The starting design was a 75-residue minibinder that rested its first and third helices, and the loop after the third, against an SRPBCC domain-containing protein from Terriglobia.

Target sequence: MATSKATPDRDSIVAEIHIAAPPERVFQALVDPQQVLRWWGRQGVYRSTEFQSDPRRGGKWRTVGVNADGRNFEASGEYLEIDRPRLLVYSWVASWTGEAKTTVRWELHADKKGTLVRLRHYGLAAYPELAKSYSGWPRMLGWLQAFLERGECCDDGEPAEAR

Starting binder: SDLEAWLELVEKLEEVETKSEFRSVYRQVKKLIREVENSGDNSDENKEVLKRLRRMKRAMRFARFFFFADFDDDQ

Modelled complex:
Amino acid sequence: MATSKATPDRDSIVAEIHIAAPPERVFQALVDPQQVLRWWGRQGVYRSTEFQSDPRRGGKWRTVGVNADGRNFEASGEYLEIDRPRLLVYSWVASWTGEAKTTVRWELHADKKGTLVRLRHYGLAAYPELAKSYSGWPRMLGWLQAFLERGECCDDGEPAEAR
Amino acid sequence: SDLEAWLELVEKLEEVETKSEFRSVYRQVKKLIREVENSGDNSDENKEVLKRLRRMKRAMRFARFFFFADFDDDQ
């Protein structure tokens, strides 16, 4: 199960999870729109409904989603560093935070049983009012794990194949 | 001051562990927004405090789905 921790300098949230899949599959699940739309969300929580991604240094990404209360949200950013399949770093601006810009870093460390995924979301010291907003990474990491290990998707539990 | 009041709410939010505590901080954020809006103090400091309070309120509204969705959500 994923856990997270704020760093003592109040600038980052760090989280990690082990996923029984090779780093190449984990990396692809993070950047491929068709995969992101399948795993990023759950009914009754929120879900991504659009995802666009140009996964190269200087490329952009954008998602649109909907919360359980029906309100839309957006997040977007720029890919800052990529060393596929080991490293993915991008900026993060979310519609609910105004123009507050932070950075997300994914490190994917291969081992004999799959991938140790280490995530750092940083730049938070400039926005102390937002730090609690990013304490939800462990749940998202759990959805990623469930997708890659068991094929679980946002819509699982509903026979909505043609919808 | 309004800045000090905002900083106190940030500290309270960092310590929240329950839905009830979260709702209490959210109500206090809304109350402080109204107080700052109604104060007539248009200083640059108070404009910045209001901007941060409004950002805090929006973030709390959306963030509850990220870390409390597994708790009871009846209202």
């Amino acid at each position: 199960m994923a856990t997270s921790k704020a760093t003592p300098d109040r600038d980052s949230i760090v989280a990690e999870i082990h996923i029984a899949a090779p780093p190449e599959r984990v990396f692809q699940a993070l950047v491929d729109p068709q995969q992101v739309l399948r795993w990023w969300g759950r009914q009754g929580v929120y879900r991504s409904t659009e995802f666009q991604s140009d996964p190269r240094r200087g490329g952009k990404w954008r998602t649109v989603g909907v919360n359980a209360d029906g309100r839309n949200f957006e997040a977007s950013g720029e890919y800052l560093e990529i060393d596929r399949p080991r490293l993915l770093v991008y900026s993060w601006v979310a519609s609910w935070t105004g123009e507050a810009k932070t950075t997300v870093r994914w490190e994917l460390h291969a081992d004999k049983k799959g991938t140790l995924v280490r995530l750092r979301h940083y730049g938070l010291a400039a926005y102390p009012e937002l730090a609690k907003s990013y304490s939800g990474w462990p749940r998202m990491l759990g959805w990623l794990q469930a997708f890659l290990e068991r094929g679980e998707c946002c819509d699982d539990g509903e026979p909505a194949e043609a919808r | 001051s309004d800045l000090e009041a905002w900083l106190e709410l940030v500290e309270k939010l960092e310590e929240v562990e329950t839905k009830s505590e979260f709702r209490s901080v959210y109500r206090q954020v809304k109350k402080l927004i109204r107080e700052v809006e109604n104060s007539g103090d248009n200083s640059d400091e108070n404009k910045e405090v209001l901007k941060r309070l409004r950002r805090m309120k929006r973030a709390m509204r959306f963030a509850r789905f990220f870390f409390f969705a597994d708790f009871d959500d009846d209202q």

Helix 1 lay along the target's Pro128, Glu129 and Lys132. Helix 3 ran from the target's Glu129 to its Trp96, and the following loop reached the target's Tyr46 and Arg139. All structures and binding effects described here come from calculation, not experiment. Each round made substitutions in the best binder so far, called the parent, and the residues named as their contact partners belong to the target.

Round 1 tried R52H+F66V. The binder's Arg52 had formed a salt bridge with Glu129, while Phe66 lay against Tyr46 and Trp96. Predicted affinity was higher, and this design became the parent. His52 hydrogen-bonded to Glu129, and Val66 touched Tyr46 and Gly136. Smaller side chains may have fitted more comfortably, though neither was tested alone.

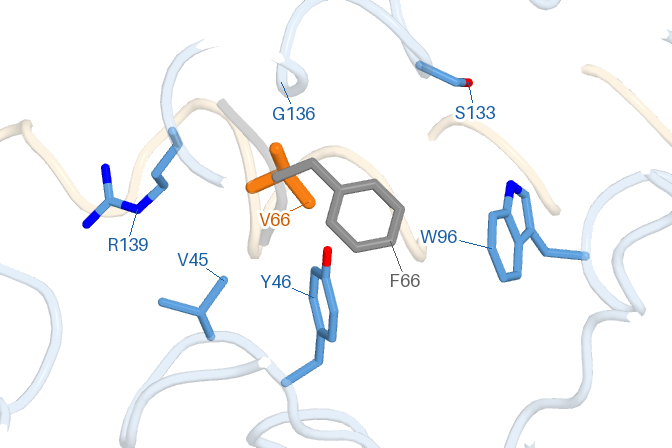
F66V near Tyr46, Trp96 and Gly136, with the old side chain gray, the new one orange and target residues blue. Only one of the repeated predictions is pictured each time, with dashes for its possible hydrogen bonds; the text counts only contacts that most of the models share.

Round 2 made E11D+E14N+R64P. In the parent, Glu11 paired with the target's Arg10, Glu14 grazed the surface, and Arg64 paired with Asp69 close to the positive Arg71. The result was a predicted gain, and all three were carried forward. Asp11 kept its salt bridge, and in a shifted pose Pro64 nestled against Tyr46, Phe73 and Trp96. Proline plausibly suited this aromatic patch while removing a charge repulsion.

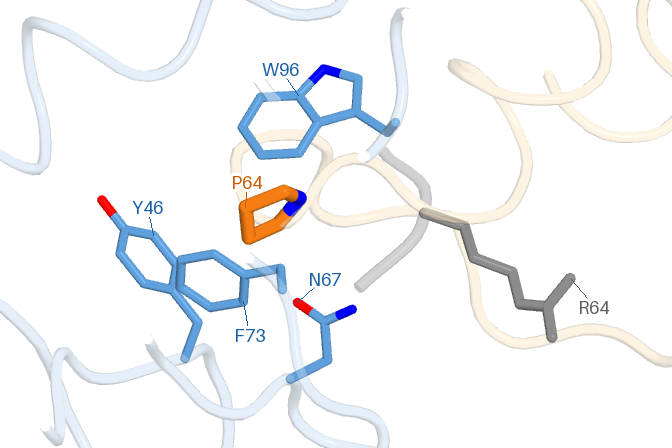
R64P by the target's Tyr46, Phe73 and Trp96, with the old binder laid onto the new pose.

Next came L7K+V10A+F62L. The binder's Leu7 had skimmed Pro128, Val10 sat on Pro128 and Glu129, and Phe62 leaned on Arg71. This third round ranked far worse. Lys7 found no stable partner, Ala10 offered the same neighbors less surface, and Leu62 lost Arg71. Reduced nonpolar packing at either site could have been responsible.

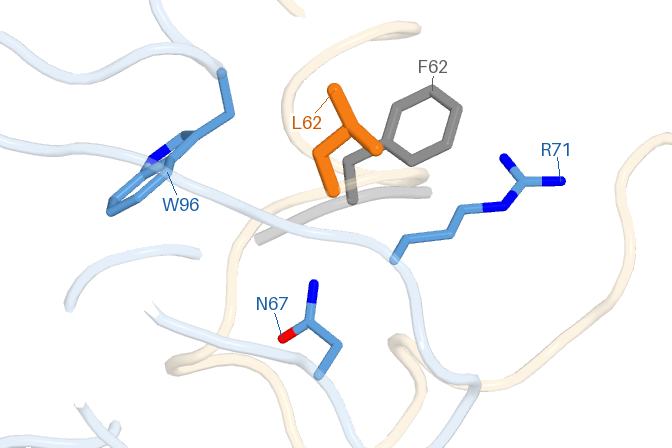
F62L beside the target's Asn67, Arg71 and Trp96.

Round 4 combined R55K+A63T+F65W. The binder's Arg55 had stretched across Thr97, Tyr127 and Leu130 and formed a salt bridge with Glu129. Ala63 touched Trp96 and Ser133, and Phe65 sat among Tyr46, Trp92, Ser133 and Tyr134. The predicted loss was large. Thr63 and Trp65 both hydrogen-bonded to Ser133, but Trp65 lost Trp92 and Lys55 lost the salt bridge, suggesting that positive charge alone could not replace arginine's reach.

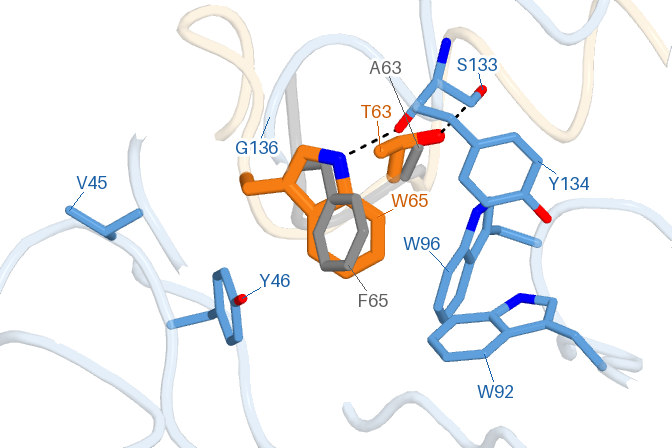
F65W and A63T among the target's Tyr46, Trp92, Trp96 and Ser133.

In round 5, W6Y+A63S+F65M changed the binder's Trp6, which rested on Pro128, and the same two loop residues by the aromatic patch. Predicted affinity was about unchanged, so the parent stayed. Tyr6 hydrogen-bonded to Glu129 and Ser63 to the backbone of Ser133, while Met65 reached Trp137 and made a backbone hydrogen bond with Gly136. These additions may have balanced the packing lost at Pro128 and Trp92.

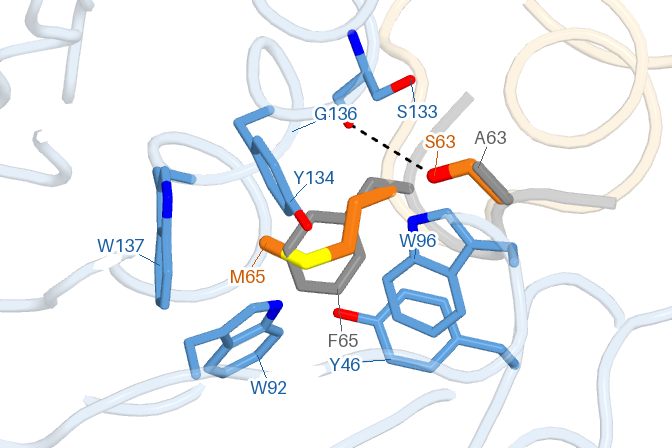
F65M and A63S near the target's Trp96, Ser133, Gly136 and Trp137.

Round 6 tested F62L+F67L, replacing one binder ring that lay on Arg71 and another that only brushed Arg139. The pair was predicted to be tolerated, with no real gain, and was not kept. Leu62 moved to Trp96, and Leu67 touched Ala162. Neither ring seemed essential, which pointed toward the helix 1 substitutions as the trouble in round 3.

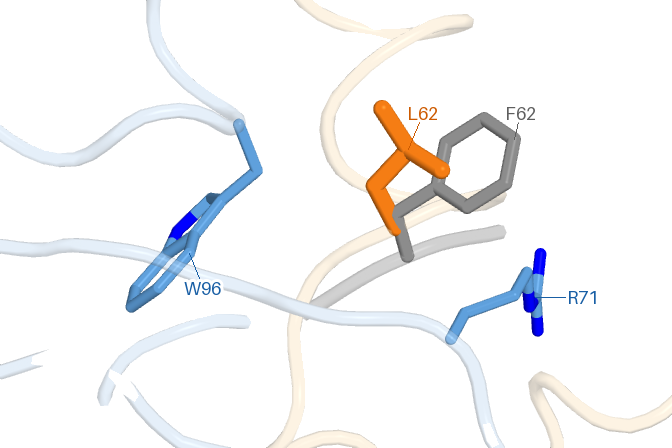
F62L with the target's Arg71 and Trp96.

W6Y+V10H, in round 7, altered the two binder residues covering Pro128. The calculation strongly disfavored it. Tyr6 hydrogen-bonded to Glu129 and His10 to the backbone of Pro128, but the binder's Asp11 lost its salt bridge to the target's Arg10. Since W6Y had appeared in a neutral combination, suspicion fell on histidine, perhaps too bulky or polar for valine's place.

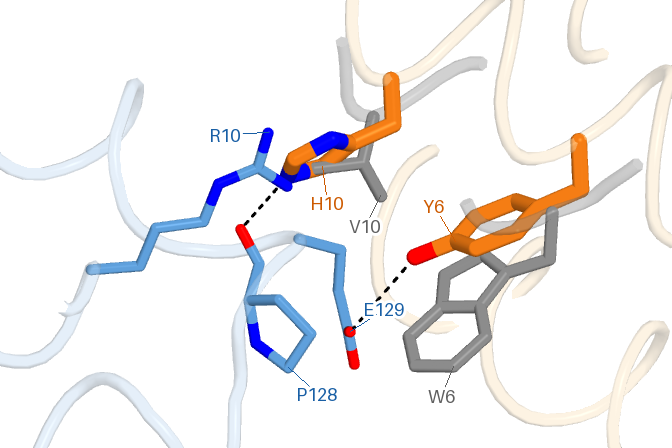
V10H and W6Y beside the target's Arg10, Pro128 and Glu129.

Round 8 introduced R55Q+F62Y, where the binder's arginine had paired with Glu129 and its phenylalanine had met Arg71. Predicted affinity was lower. Tyr62 preserved the old contacts, whereas Gln55 traded the salt bridge for a hydrogen bond and left Tyr127. The binder's Asp11 also parted from Arg10, so weaker charge pairing was a likely cause.

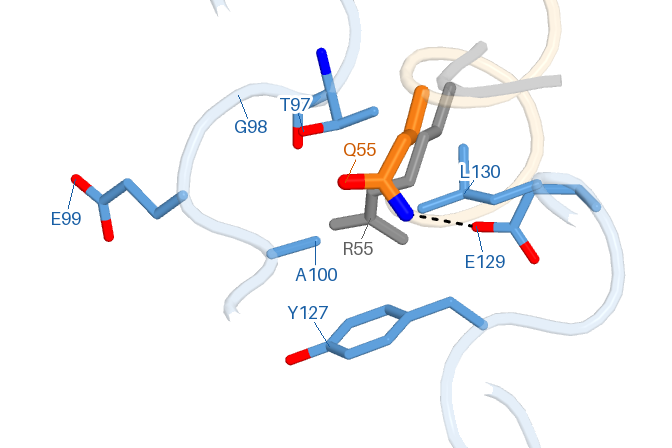
R55Q near the target's Thr97, Tyr127, Glu129 and Leu130.

Round 9 used N14D+R55Y. The binder's Asn14 had lightly touched Ala131 and Lys132, while Arg55 held Glu129. The design ranked worse. Asp14 gained a salt bridge with Arg10, and Tyr55 lay against Gly98, Tyr127 and Glu129 and hydrogen-bonded to Glu99. Apparently these did not make up for arginine's charge pair.

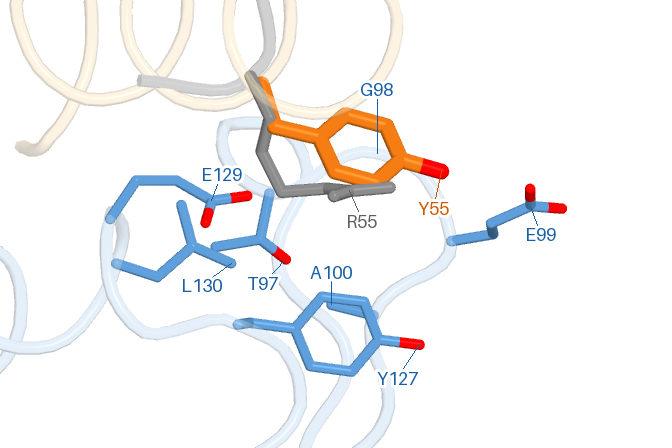
R55Y beside the target's Gly98, Glu99, Tyr127 and Glu129.

With L13N+R55E, round 10 changed the binder's leucine on Lys132 and its arginine at Glu129. This was predicted to be very damaging. Asn13 still touched Lys132, but Glu55 made only glancing contact with Glu129 and Leu130. Placing one acid beside another probably turned attraction into repulsion.

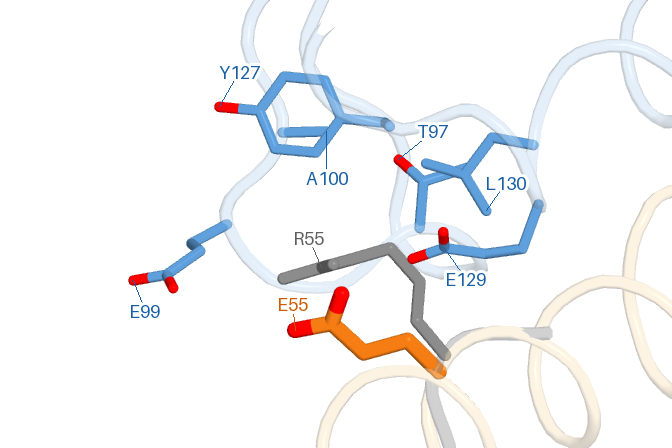
R55E near the target's Tyr127, Glu129 and Leu130.

Round 11 brought R58Q+F65I+F67N. The binder's Arg58 had rested on Trp96, Phe65 in the aromatic patch, and Phe67 loosely by Arg139. The variant ranked about level with the parent, which was retained. Gln58 kept Trp96 and hydrogen-bonded to the backbone of Ser95, Ile65 touched Tyr46 and Gly136, and the new asparagine had no lasting partner. The added bond may have offset thinner loop packing.

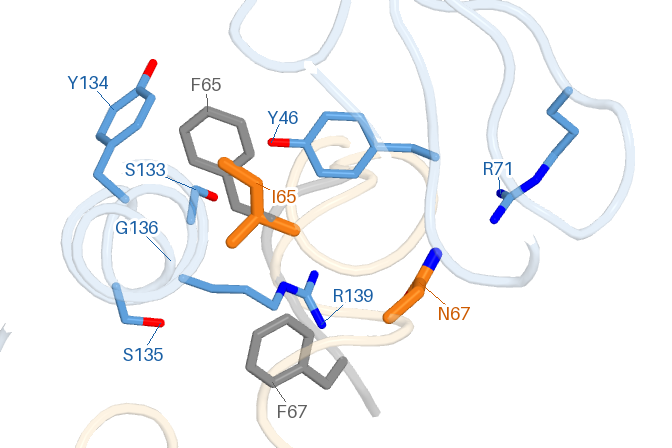
F65I and F67N by the target's Tyr46, Gly136 and Arg139.

Round 12 applied A59V+F62M+P64G+F67Y. The binder's Ala59 and Phe67 had made only faint contact, while Phe62 met Arg71 and Pro64 sat against the aromatic patch. Predicted affinity was much lower. The pose shifted, with Val59 and Met62 on Trp96 and Tyr67 bonding to Lys132 and Ser135, but Gly64 came away and Phe65 lost Trp92 and Tyr134. Flexible glycine may have loosened the loop, or valine may have displaced the helix.

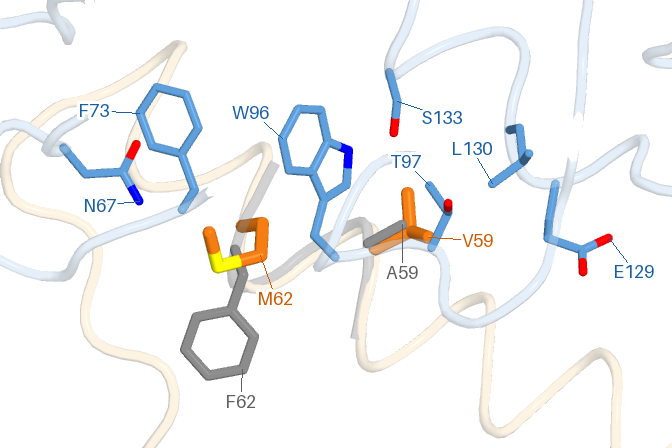
A59V and F62M around the target's Trp96, Thr97 and Leu130.

In round 13, R55N+M56Y+P64A replaced two binder residues touching Glu129, along with the proline on Tyr46, Phe73 and Trp96. A large predicted loss followed. The binder could not be placed reliably, so there were no new contacts to explain the result.

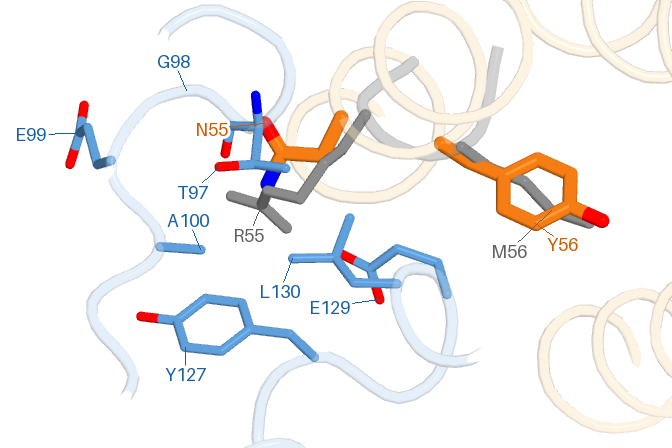
R55N and M56Y with the target's Thr97, Tyr127 and Glu129.

Round 14 examined W6R+H52K+A63Y. The binder's Trp6 had covered Pro128, His52 bonded to Glu129, and Ala63 fitted against Trp96 and Ser133. It ranked far below the parent. Arg6 gained a salt bridge with Glu129, but Lys52 hardly reached that residue, Tyr63 lost Ser133, and Asp11 lost Arg10. Tyrosine may have been too large for alanine's spot, though any of the three could have contributed.

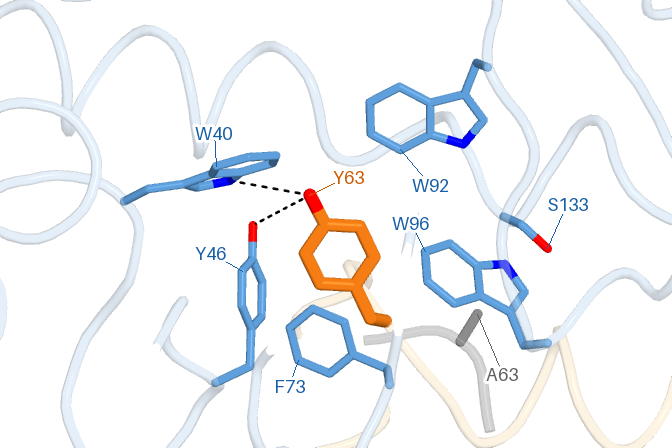
A63Y among the target's Tyr46, Phe73, Trp96 and Ser133.

L7W+R55I followed in round 15, at the binder's leucine skimming Pro128 and its arginine paired with Glu129. The calculation disfavored the pair. Trp7 gained packing against Arg10 and Pro128, and Ile55 still touched Tyr127, Glu129 and Leu130. Nonpolar contact seemed a poor replacement for the salt bridge.

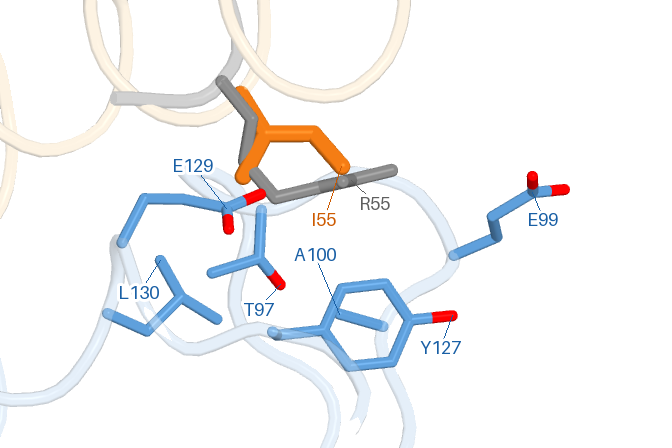
R55I beside the target's Tyr127, Glu129 and Leu130.

Round 16 tried F62Y+A63S+F65M+F67E. The binder's Phe62 had leaned on Arg71, Ala63 and Phe65 lay along the aromatic patch, and Phe67 scarcely reached Arg139. The set was predicted to be advantageous and became the parent. Tyr62 stayed on Arg71, and Ser63 hydrogen-bonded to Trp96 and Ser133. Met65 settled among Tyr46, Trp92, Trp96, Tyr134 and Trp137, its backbone bonding to Ser135 and Gly136. Glu67 formed a salt bridge with Arg139 and backbone hydrogen bonds to Lys132 and Ser135. Because A63S and F65M had brought no net gain in round 5, glutamate may have helped fasten the loop, although the designs also differed at positions 6 and 62.

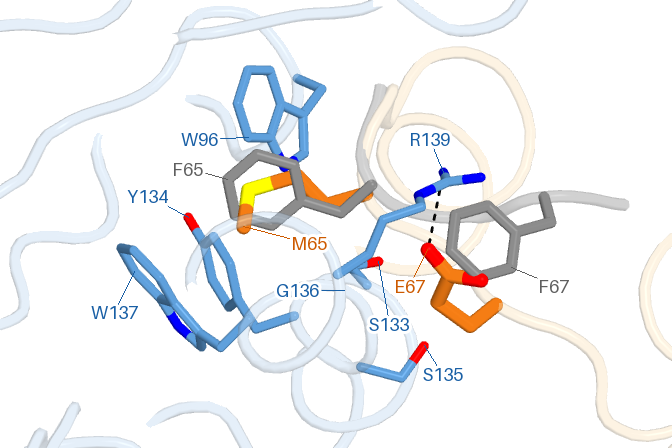
F65M and F67E along the target's Ser135, Gly136, Trp137 and Arg139.

Round 17 restored four starting residues through D11E+H52R+M65F+E67F. In the parent, these positions engaged Arg10, Glu129, the aromatic patch and Arg139, respectively. Predicted affinity fell sharply. Glu11 and Arg52 both made salt bridges, but Phe65 lacked methionine's contacts with Trp96 and Ser135, and Phe67 had no consistent partner. The loop was therefore the likelier source of the loss.

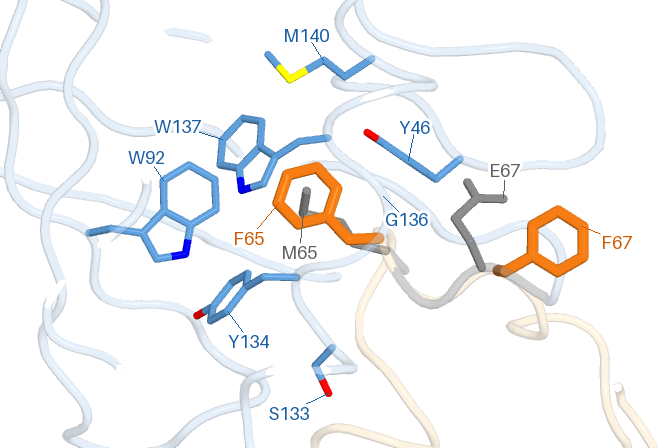
M65F and E67F near the target's Tyr46, Trp92, Tyr134 and Trp137.

Round 18 made V16I+A59R at two binder residues that hydrogen-bonded through their backbones, Val16 to Lys132 and Ala59 to Trp96. The calculation heavily disfavored it. No dependable pose emerged, so the idea that arginine overcrowded a close approach to Trp96 remained a guess.

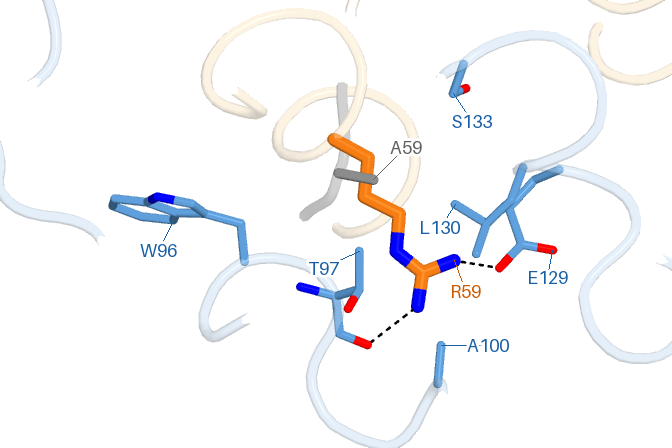
A59R with the target's Trp96, Thr97 and Leu130.

Round 19 combined V10T+L13V+V16L+E67K. The binder's Val10 had touched Pro128 and Glu129, Leu13 and Val16 met Lys132, and Glu67 paired with Arg139. The design ranked far worse. Thr10 and Leu16 kept their contacts, but Val13 drew back from Lys132, Lys67 only grazed Arg139 and Arg163, and Met65 lost Trp96. A positive charge facing arginines probably unsettled the loop.

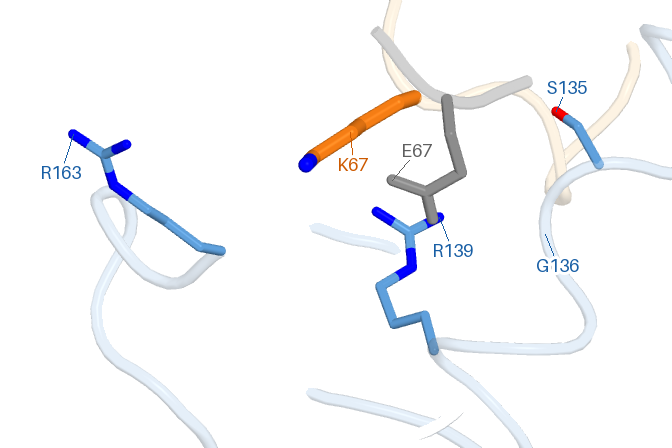
E67K near the target's Ser135, Arg139 and Arg163.

The best design was the one from round 16, carrying the substitutions of rounds 1, 2 and 16. It ranked far better than the start, and its interface was predicted with confidence.

Final binder: SDLEAWLELVDKLNEVETKSEFRSVYRQVKKLIREVENSGDNSDENKEVLKHLRRMKRAMRYSPMVEFADFDDDQ

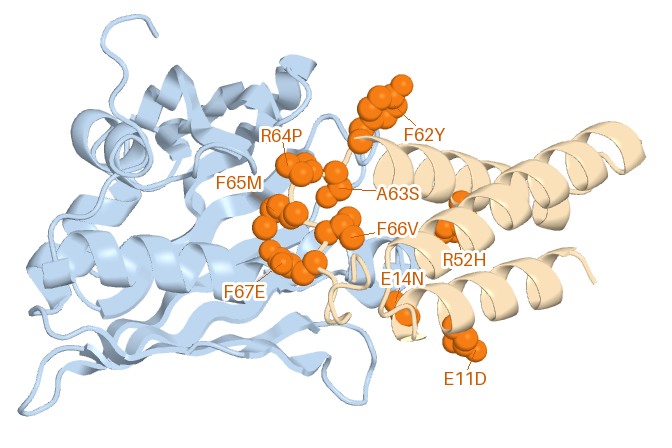
The whole final complex, with the target pale blue, the binder pale orange and side chains that differ from the start as orange spheres.

Against this target, the predictions favored a binder loop fitted to the aromatic patch around Tyr46 and Trp96: a small residue such as serine at 63, proline at 64, flexible, nonpolar methionine at 65, valine at 66, and glutamate at 67 facing the target's Arg139. On helix 3, they favored His52 and Arg55 at the target's Glu129 and a small Ala59 by its Trp96, while position 62 was more forgiving. On helix 1, they favored nonpolar Val10 and Leu13 against the target's Pro128 and Lys132, with an acid at 11 for its Arg10.

Substitutions always came in groups, so these individual preferences are inferences. The most consistent warning was against replacing the binder's Arg55, since every design that did so ranked worse. The predictions also argued against bulky residues at 59 or 63, losing the proline at 64, and a positive charge at 67.